The target is DNA-directed RNA polymerase subunit H from the TACK group: MNVEESLMVPKHEIVSEEEKAELIRRYGPLDLFPKILASDPMVERLGAKPGDLIRIYRDEGIYYRYVVGERRYQG

The starting design is a 92-residue minibinder: GVSFSEALSIVLEKADKDEDVEVIKYAFDYAEDFLWNAVMENDKYDKSKRAKIYRELKSFFKKKRKELKKLLKKAGGKSPLKALRKFLRKNQ

The site spans a helical stretch of the target around Y27 and L32, the neighbouring F33 and P34, and strands carrying R58, Y63 and R65. The binder meets it mainly with helix 2, flanked by helix 3. Every structure and outcome here reflects a computer prediction, not a lab measurement. Mutations are in the binder, and each variant is built on and compared with the running best, initially the starting design.

## Variant 1

Is K14E+R50M deleterious to binding?

Result: Yes, it is predicted to be. Binder K14, in helix 1, lies against target M1, while R50, in helix 3, only grazes target R26. Both positive charges go, but the variant cannot be placed reliably, so the cause is unclear.

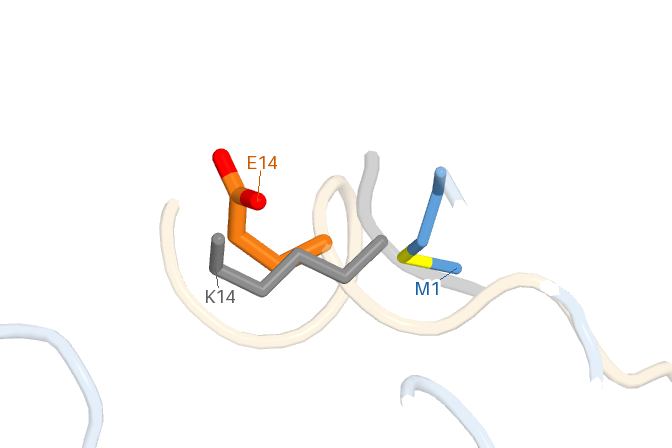
K14E near target M1, overlaid on the earlier pose, with the old side chain gray, the new one orange and the target's residues blue. In every panel, a dashed line is a polar contact in that particular model; some don't hold up in repeat predictions, and the text doesn't count them.

## Variant 2

What's the verdict on E32A+A51K?

Result: Unfavourable, with weaker predicted binding. Alanine cannot keep binder E32's salt bridge to target R65, and lysine puts a long, charged chain where A51 meets target L32. Either could hurt, and no dependable pose emerges.

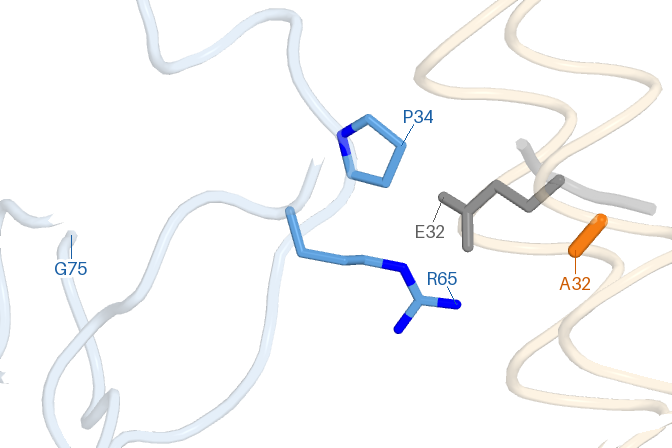
E32A with target P34 and R65.

## Variant 3

Should we expect Y54E+K58R to leave binding intact, or change it?

Result: Change it, for the worse, in the prediction. Binder Y54 rests on target L32, a greasy partner that probably suits glutamate poorly. Arginine preserves binder K58's positive charge beside the equally positive target K35. The new pose is uncertain.

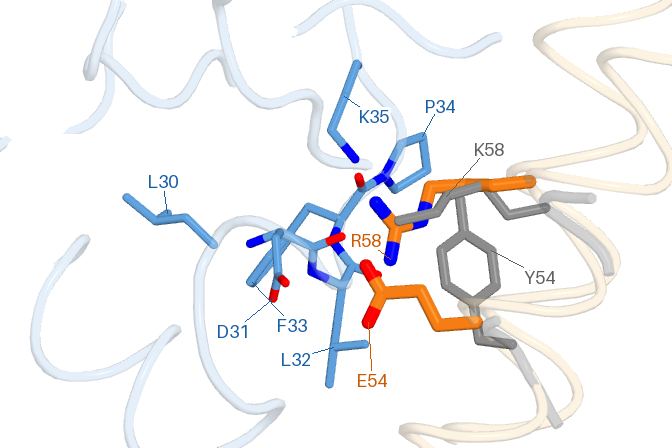
Y54E+K58R overlaid on the earlier pose, with target L32 and K35.

## Variant 4

Does E41P+K47P make this a better binder?

Result: No, a worse one, as modelled. Binder E41 forms a salt bridge with target R26 and a hydrogen bond with target Y27, while binder K47 bonds to the backbone of target R25. Proline offers none of these and may distort both helices. No clear binding mode remains.

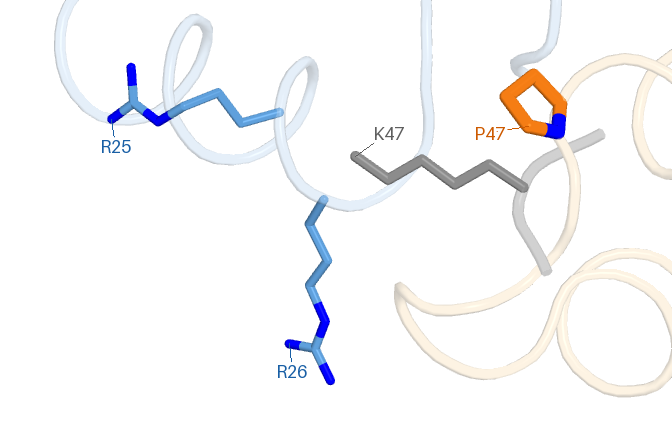
K47P with target R25 and R26.

## Variant 5

Is M40N+R89K deleterious to binding?

Result: Yes, the prediction is weaker binding. Binder M40 nestles against target Y27 and L32, whereas R89, in helix 4, has no lasting contact. Short, polar asparagine is the likelier culprit, though the pair is not separated and the pose is unresolved.

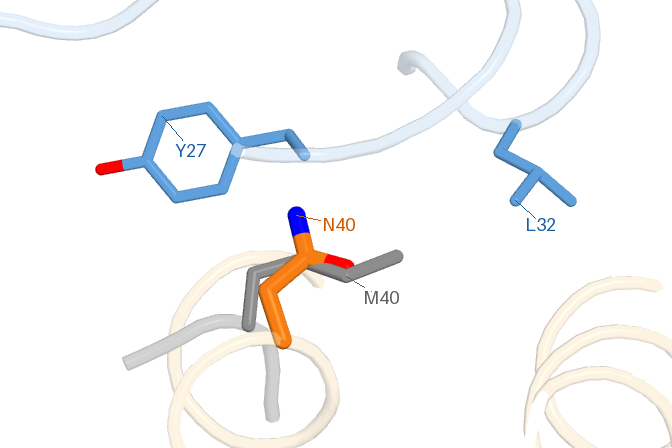
M40N with target Y27 and L32.

## Variant 6

What's the verdict on K14L+E41G?

Result: Unfavourable: predicted binding weakens. Leucine might suit target M1, but glycine removes the side chain that reaches target R26 and Y27, and may loosen helix 2. With the placement in doubt, neither effect can be confirmed.

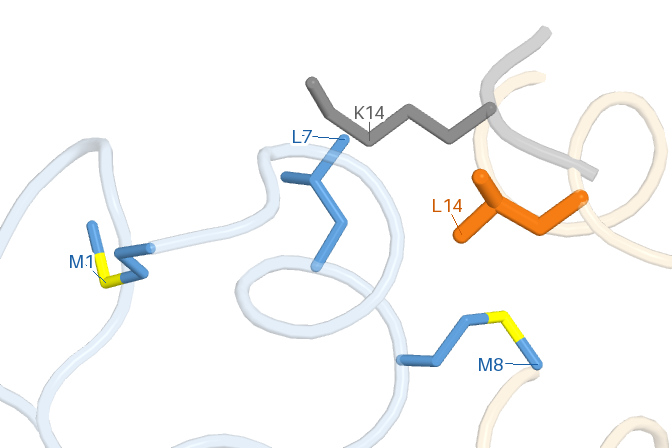
K14L with target M1, L7 and M8.

## Variant 7

Should we expect D33N+E41P to leave binding intact, or change it?

Result: Change it, for the worse, by the model's account. Binder D33 forms salt bridges with target R58 and R65, and asparagine keeps its shape without its charge. Proline again interrupts helix 2, so blame for this poorly defined complex cannot be divided.

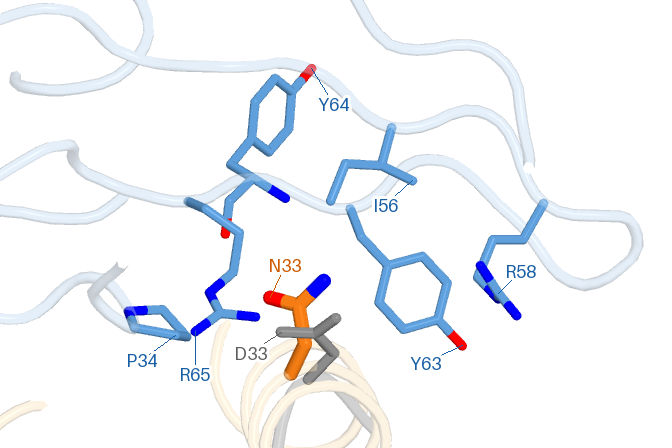
D33N with target R58, Y63 and R65.

## Variant 8

Does D29N+A51E make this a better binder?

Result: No, it is computed to be worse. Binder D29 lies against target R65 and shares a backbone hydrogen bond with it. The variant removes a negative charge there and adds one beside hydrophobic target L32. Both are plausible costs, but there is no trustworthy pose to check.

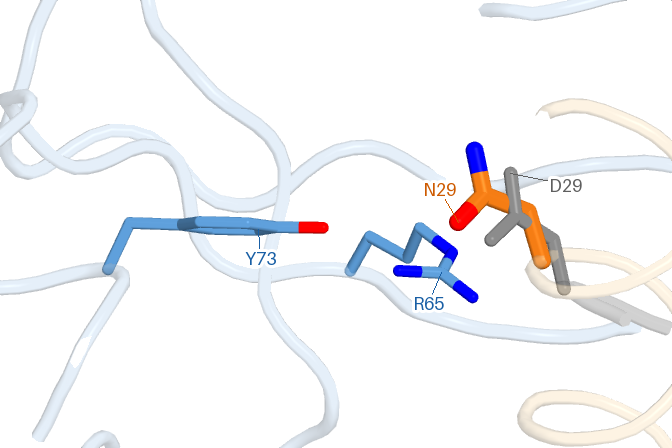
D29N with target R65 and Y73.

## Variant 9

Is K25D+W36F deleterious to binding?

Result: No, it is predicted to be advantageous, and becomes the running best. Binder W36 touches target Y27, F33 and P34 and hydrogen-bonds to the backbone of target L32. Phenylalanine gives up that bond but presses against all four, suggesting that a smaller ring fits well.

Binder position 25, in a loop, loses its salt bridge to target D40. The pose shifts: binder N37 gains a hydrogen bond to the target I62 backbone, binder Y26 leaves target V9, and binder E32 loses its bridge to target R65. Neither mutation can claim the gain alone.

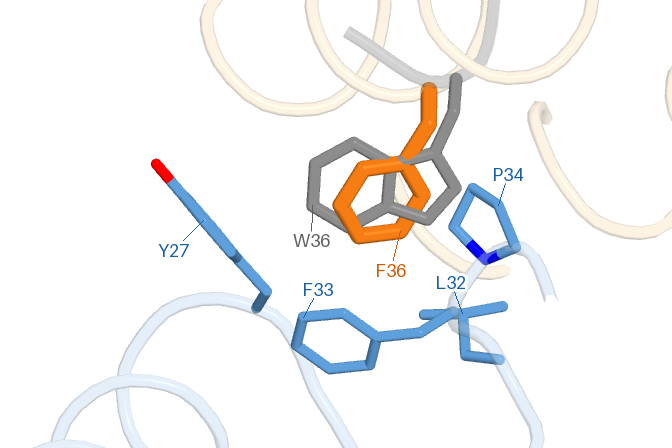
W36F with target Y27, L32, F33 and P34.

## Variant 10

What's the verdict on D33Y?

Result: Unfavourable, with much weaker predicted binding. A bulky, neutral ring replaces the carboxylate that pairs with target R58 and R65, and the binder no longer docks convincingly. This single mutation suggests that charge, small size or both matter here.

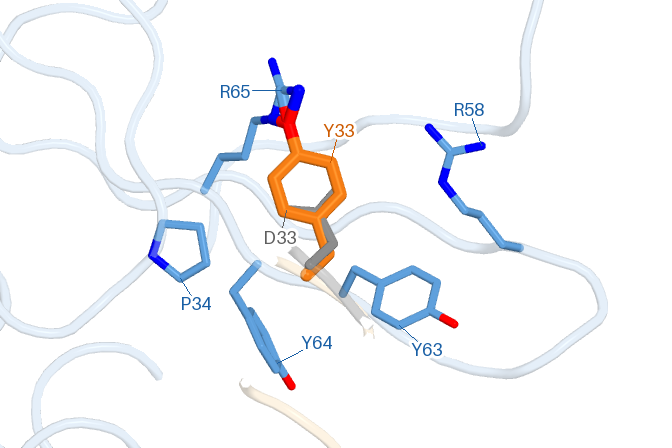
D33Y with target R58, Y63 and R65.

## Variant 11

Should we expect Y30A+F36L to leave binding intact, or change it?

Result: Change it, with a large predicted loss. Binder Y30 lies across target R58 and E60, hydrogen-bonding to the latter, while binder F36 covers the patch around target F33. Removing both rings probably strips away too much packing, and the pose becomes unreliable.

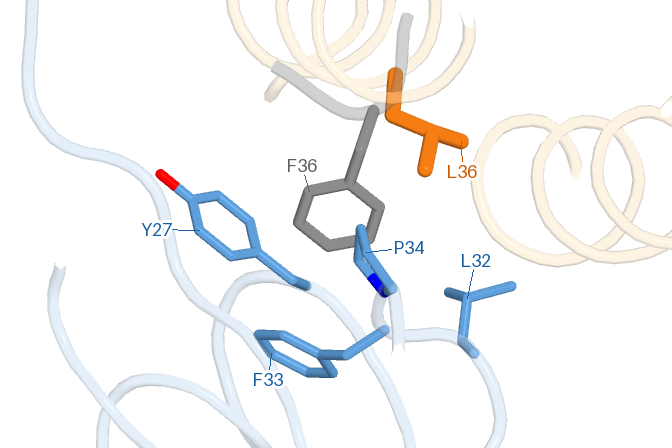
F36L overlaid on the earlier pose, with target Y27, L32, F33 and P34.

## Variant 12

Does N37Q make this a better binder?

Result: Yes, in the prediction it does, and it joins K25D+W36F in the running best. The amide's hydrogen bond moves from the target I62 backbone to target Y27, and the side chain now touches target Y64 as well as Y63. Glutamine's extra carbon probably supplies the reach. Binder E41 also picks up a salt bridge with target R26.

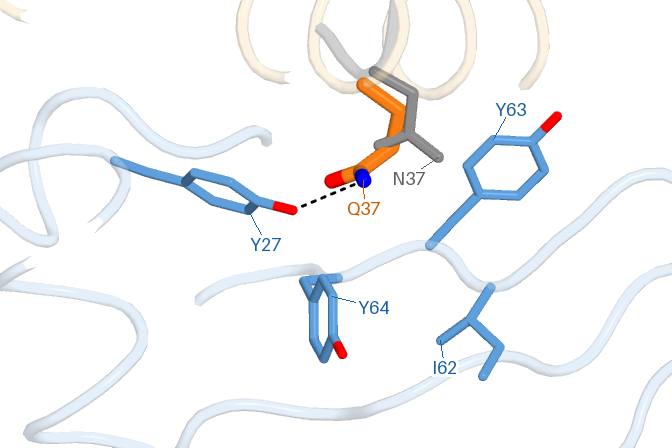
N37Q with target Y27, I62, Y63 and Y64.

## Variant 13

Is A51G+K58R deleterious to binding?

Result: Yes, strongly so in the model. Binder position 51 only brushes target L32, before and after. The new arginine hydrogen-bonds to the backbone of target D31 and L32 but stays near positive target K35. Binder D29 gains a salt bridge to target R65, while binder Q37 loses target Y64. These contacts hardly explain so large a drop; glycine may destabilize helix 3.

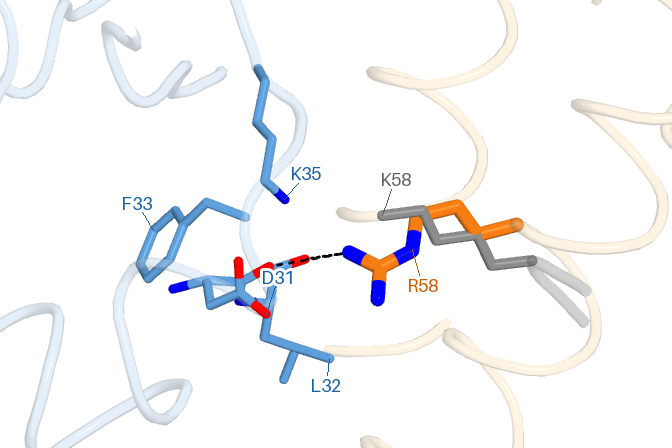
K58R with target D31, L32 and K35.

## Variant 14

What's the verdict on D18V+A27P?

Result: Favourable: predicted binding improves greatly, and both mutations enter the running best. Binder loop residue D18 has no stable contact, but valine there settles against target E60, as does binder V21. Dropping a negative charge near that glutamate may help. Binder position 27 has no persistent contact either way, though proline could steady the start of helix 2.

The shares of the two mutations are unknown. The gain comes despite binder D33 losing its bridge to target R58, and binder E41 its bonds to target R26 and Y27.

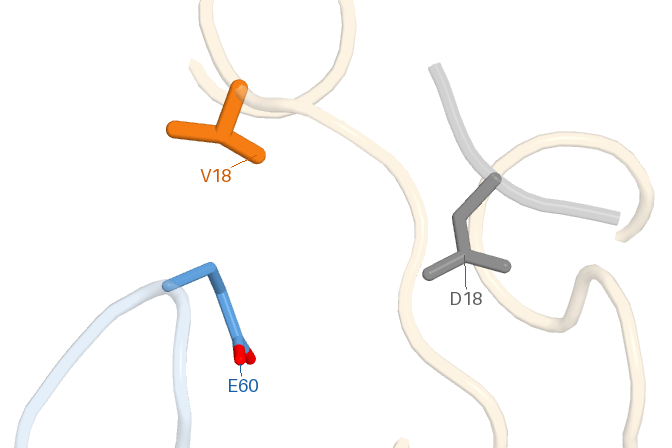
D18V with target E60, the old binder overlaid on the new pose.

## Variant 15

Should we expect K14R+D33Y to leave binding intact, or change it?

Result: Change it, much for the worse, as computed. Neither lysine nor arginine at binder position 14 holds on to the target. Tyrosine trades the salt bridge to target R65 for packing against target P34, Y63 and Y64, plus a hydrogen bond to the Y64 backbone. The pose moves: binder Y26 reaches target R58 and E60, but binder V18 and V21 leave target E60, and binder Y30 leaves target R58.

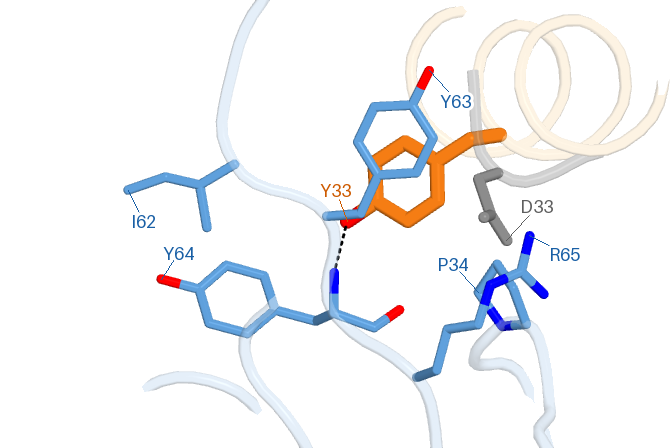
D33Y with target P34, Y63, Y64 and R65.

## Variant 16

Does D33Y alone make this a better binder?

Result: No, it is predicted to be far worse. The tyrosine makes the same contacts as in variant 15, and the shifted pose again costs binder V18, V21 and Y30 their packing, so K14R is not needed for the loss. A new salt bridge from binder D29 to target R58 does not compensate. The ring apparently gains local contacts at the expense of the wider fit.

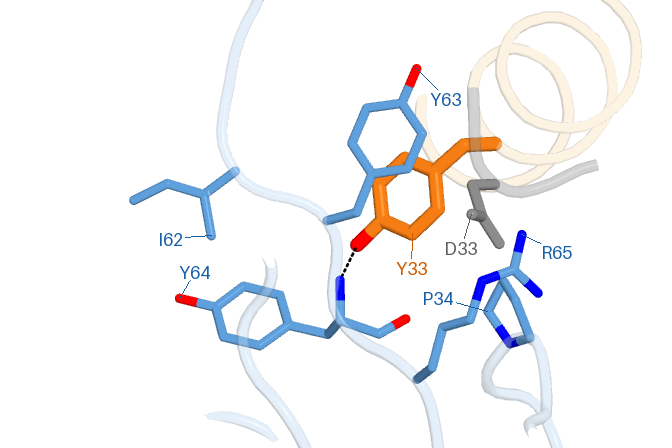
D33Y with target P34, I62, Y63, Y64 and R65.

## What this target wants

The overall best is variant 14, carrying D18V+K25D+A27P+W36F+N37Q. Its modelled interface is confident, and it is predicted to bind far better than the starting design.

Its sequence is: GVSFSEALSIVLEKADKVEDVEVIDYPFDYAEDFLFQAVMENDKYDKSKRAKIYRELKSFFKKKRKELKKLLKKAGGKSPLKALRKFLRKNQ

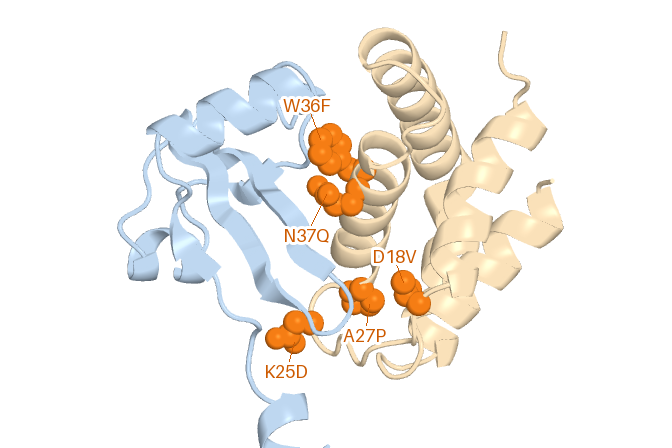
The final complex, target pale blue and binder pale orange, with side chains that differ from the start as orange spheres.

The predictions favour hydrophobic cover for target Y27, L32, F33 and P34, centred on binder F36 and supported by M40 and Y54. Along the target's strands, they favour an aromatic at binder position 30 and a small acid at 33, paired with target R65. At 37 they prefer glutamine, long enough to bond to target Y27 while touching target Y63 and Y64. Binder loop valines 18, 21 and 23 extend the interface over target E60 and R58, and binder K47 holds the target R25 backbone.

The clearest thing to avoid is tyrosine at binder position 33. Evidence from paired mutations also argues, less firmly, against removing the rings at 30 and 36, adding charge beside target L32, and putting glycine or proline at binder positions 41, 47 or 51 in the combinations tried. Extra contacts alone are no promise of better predicted binding.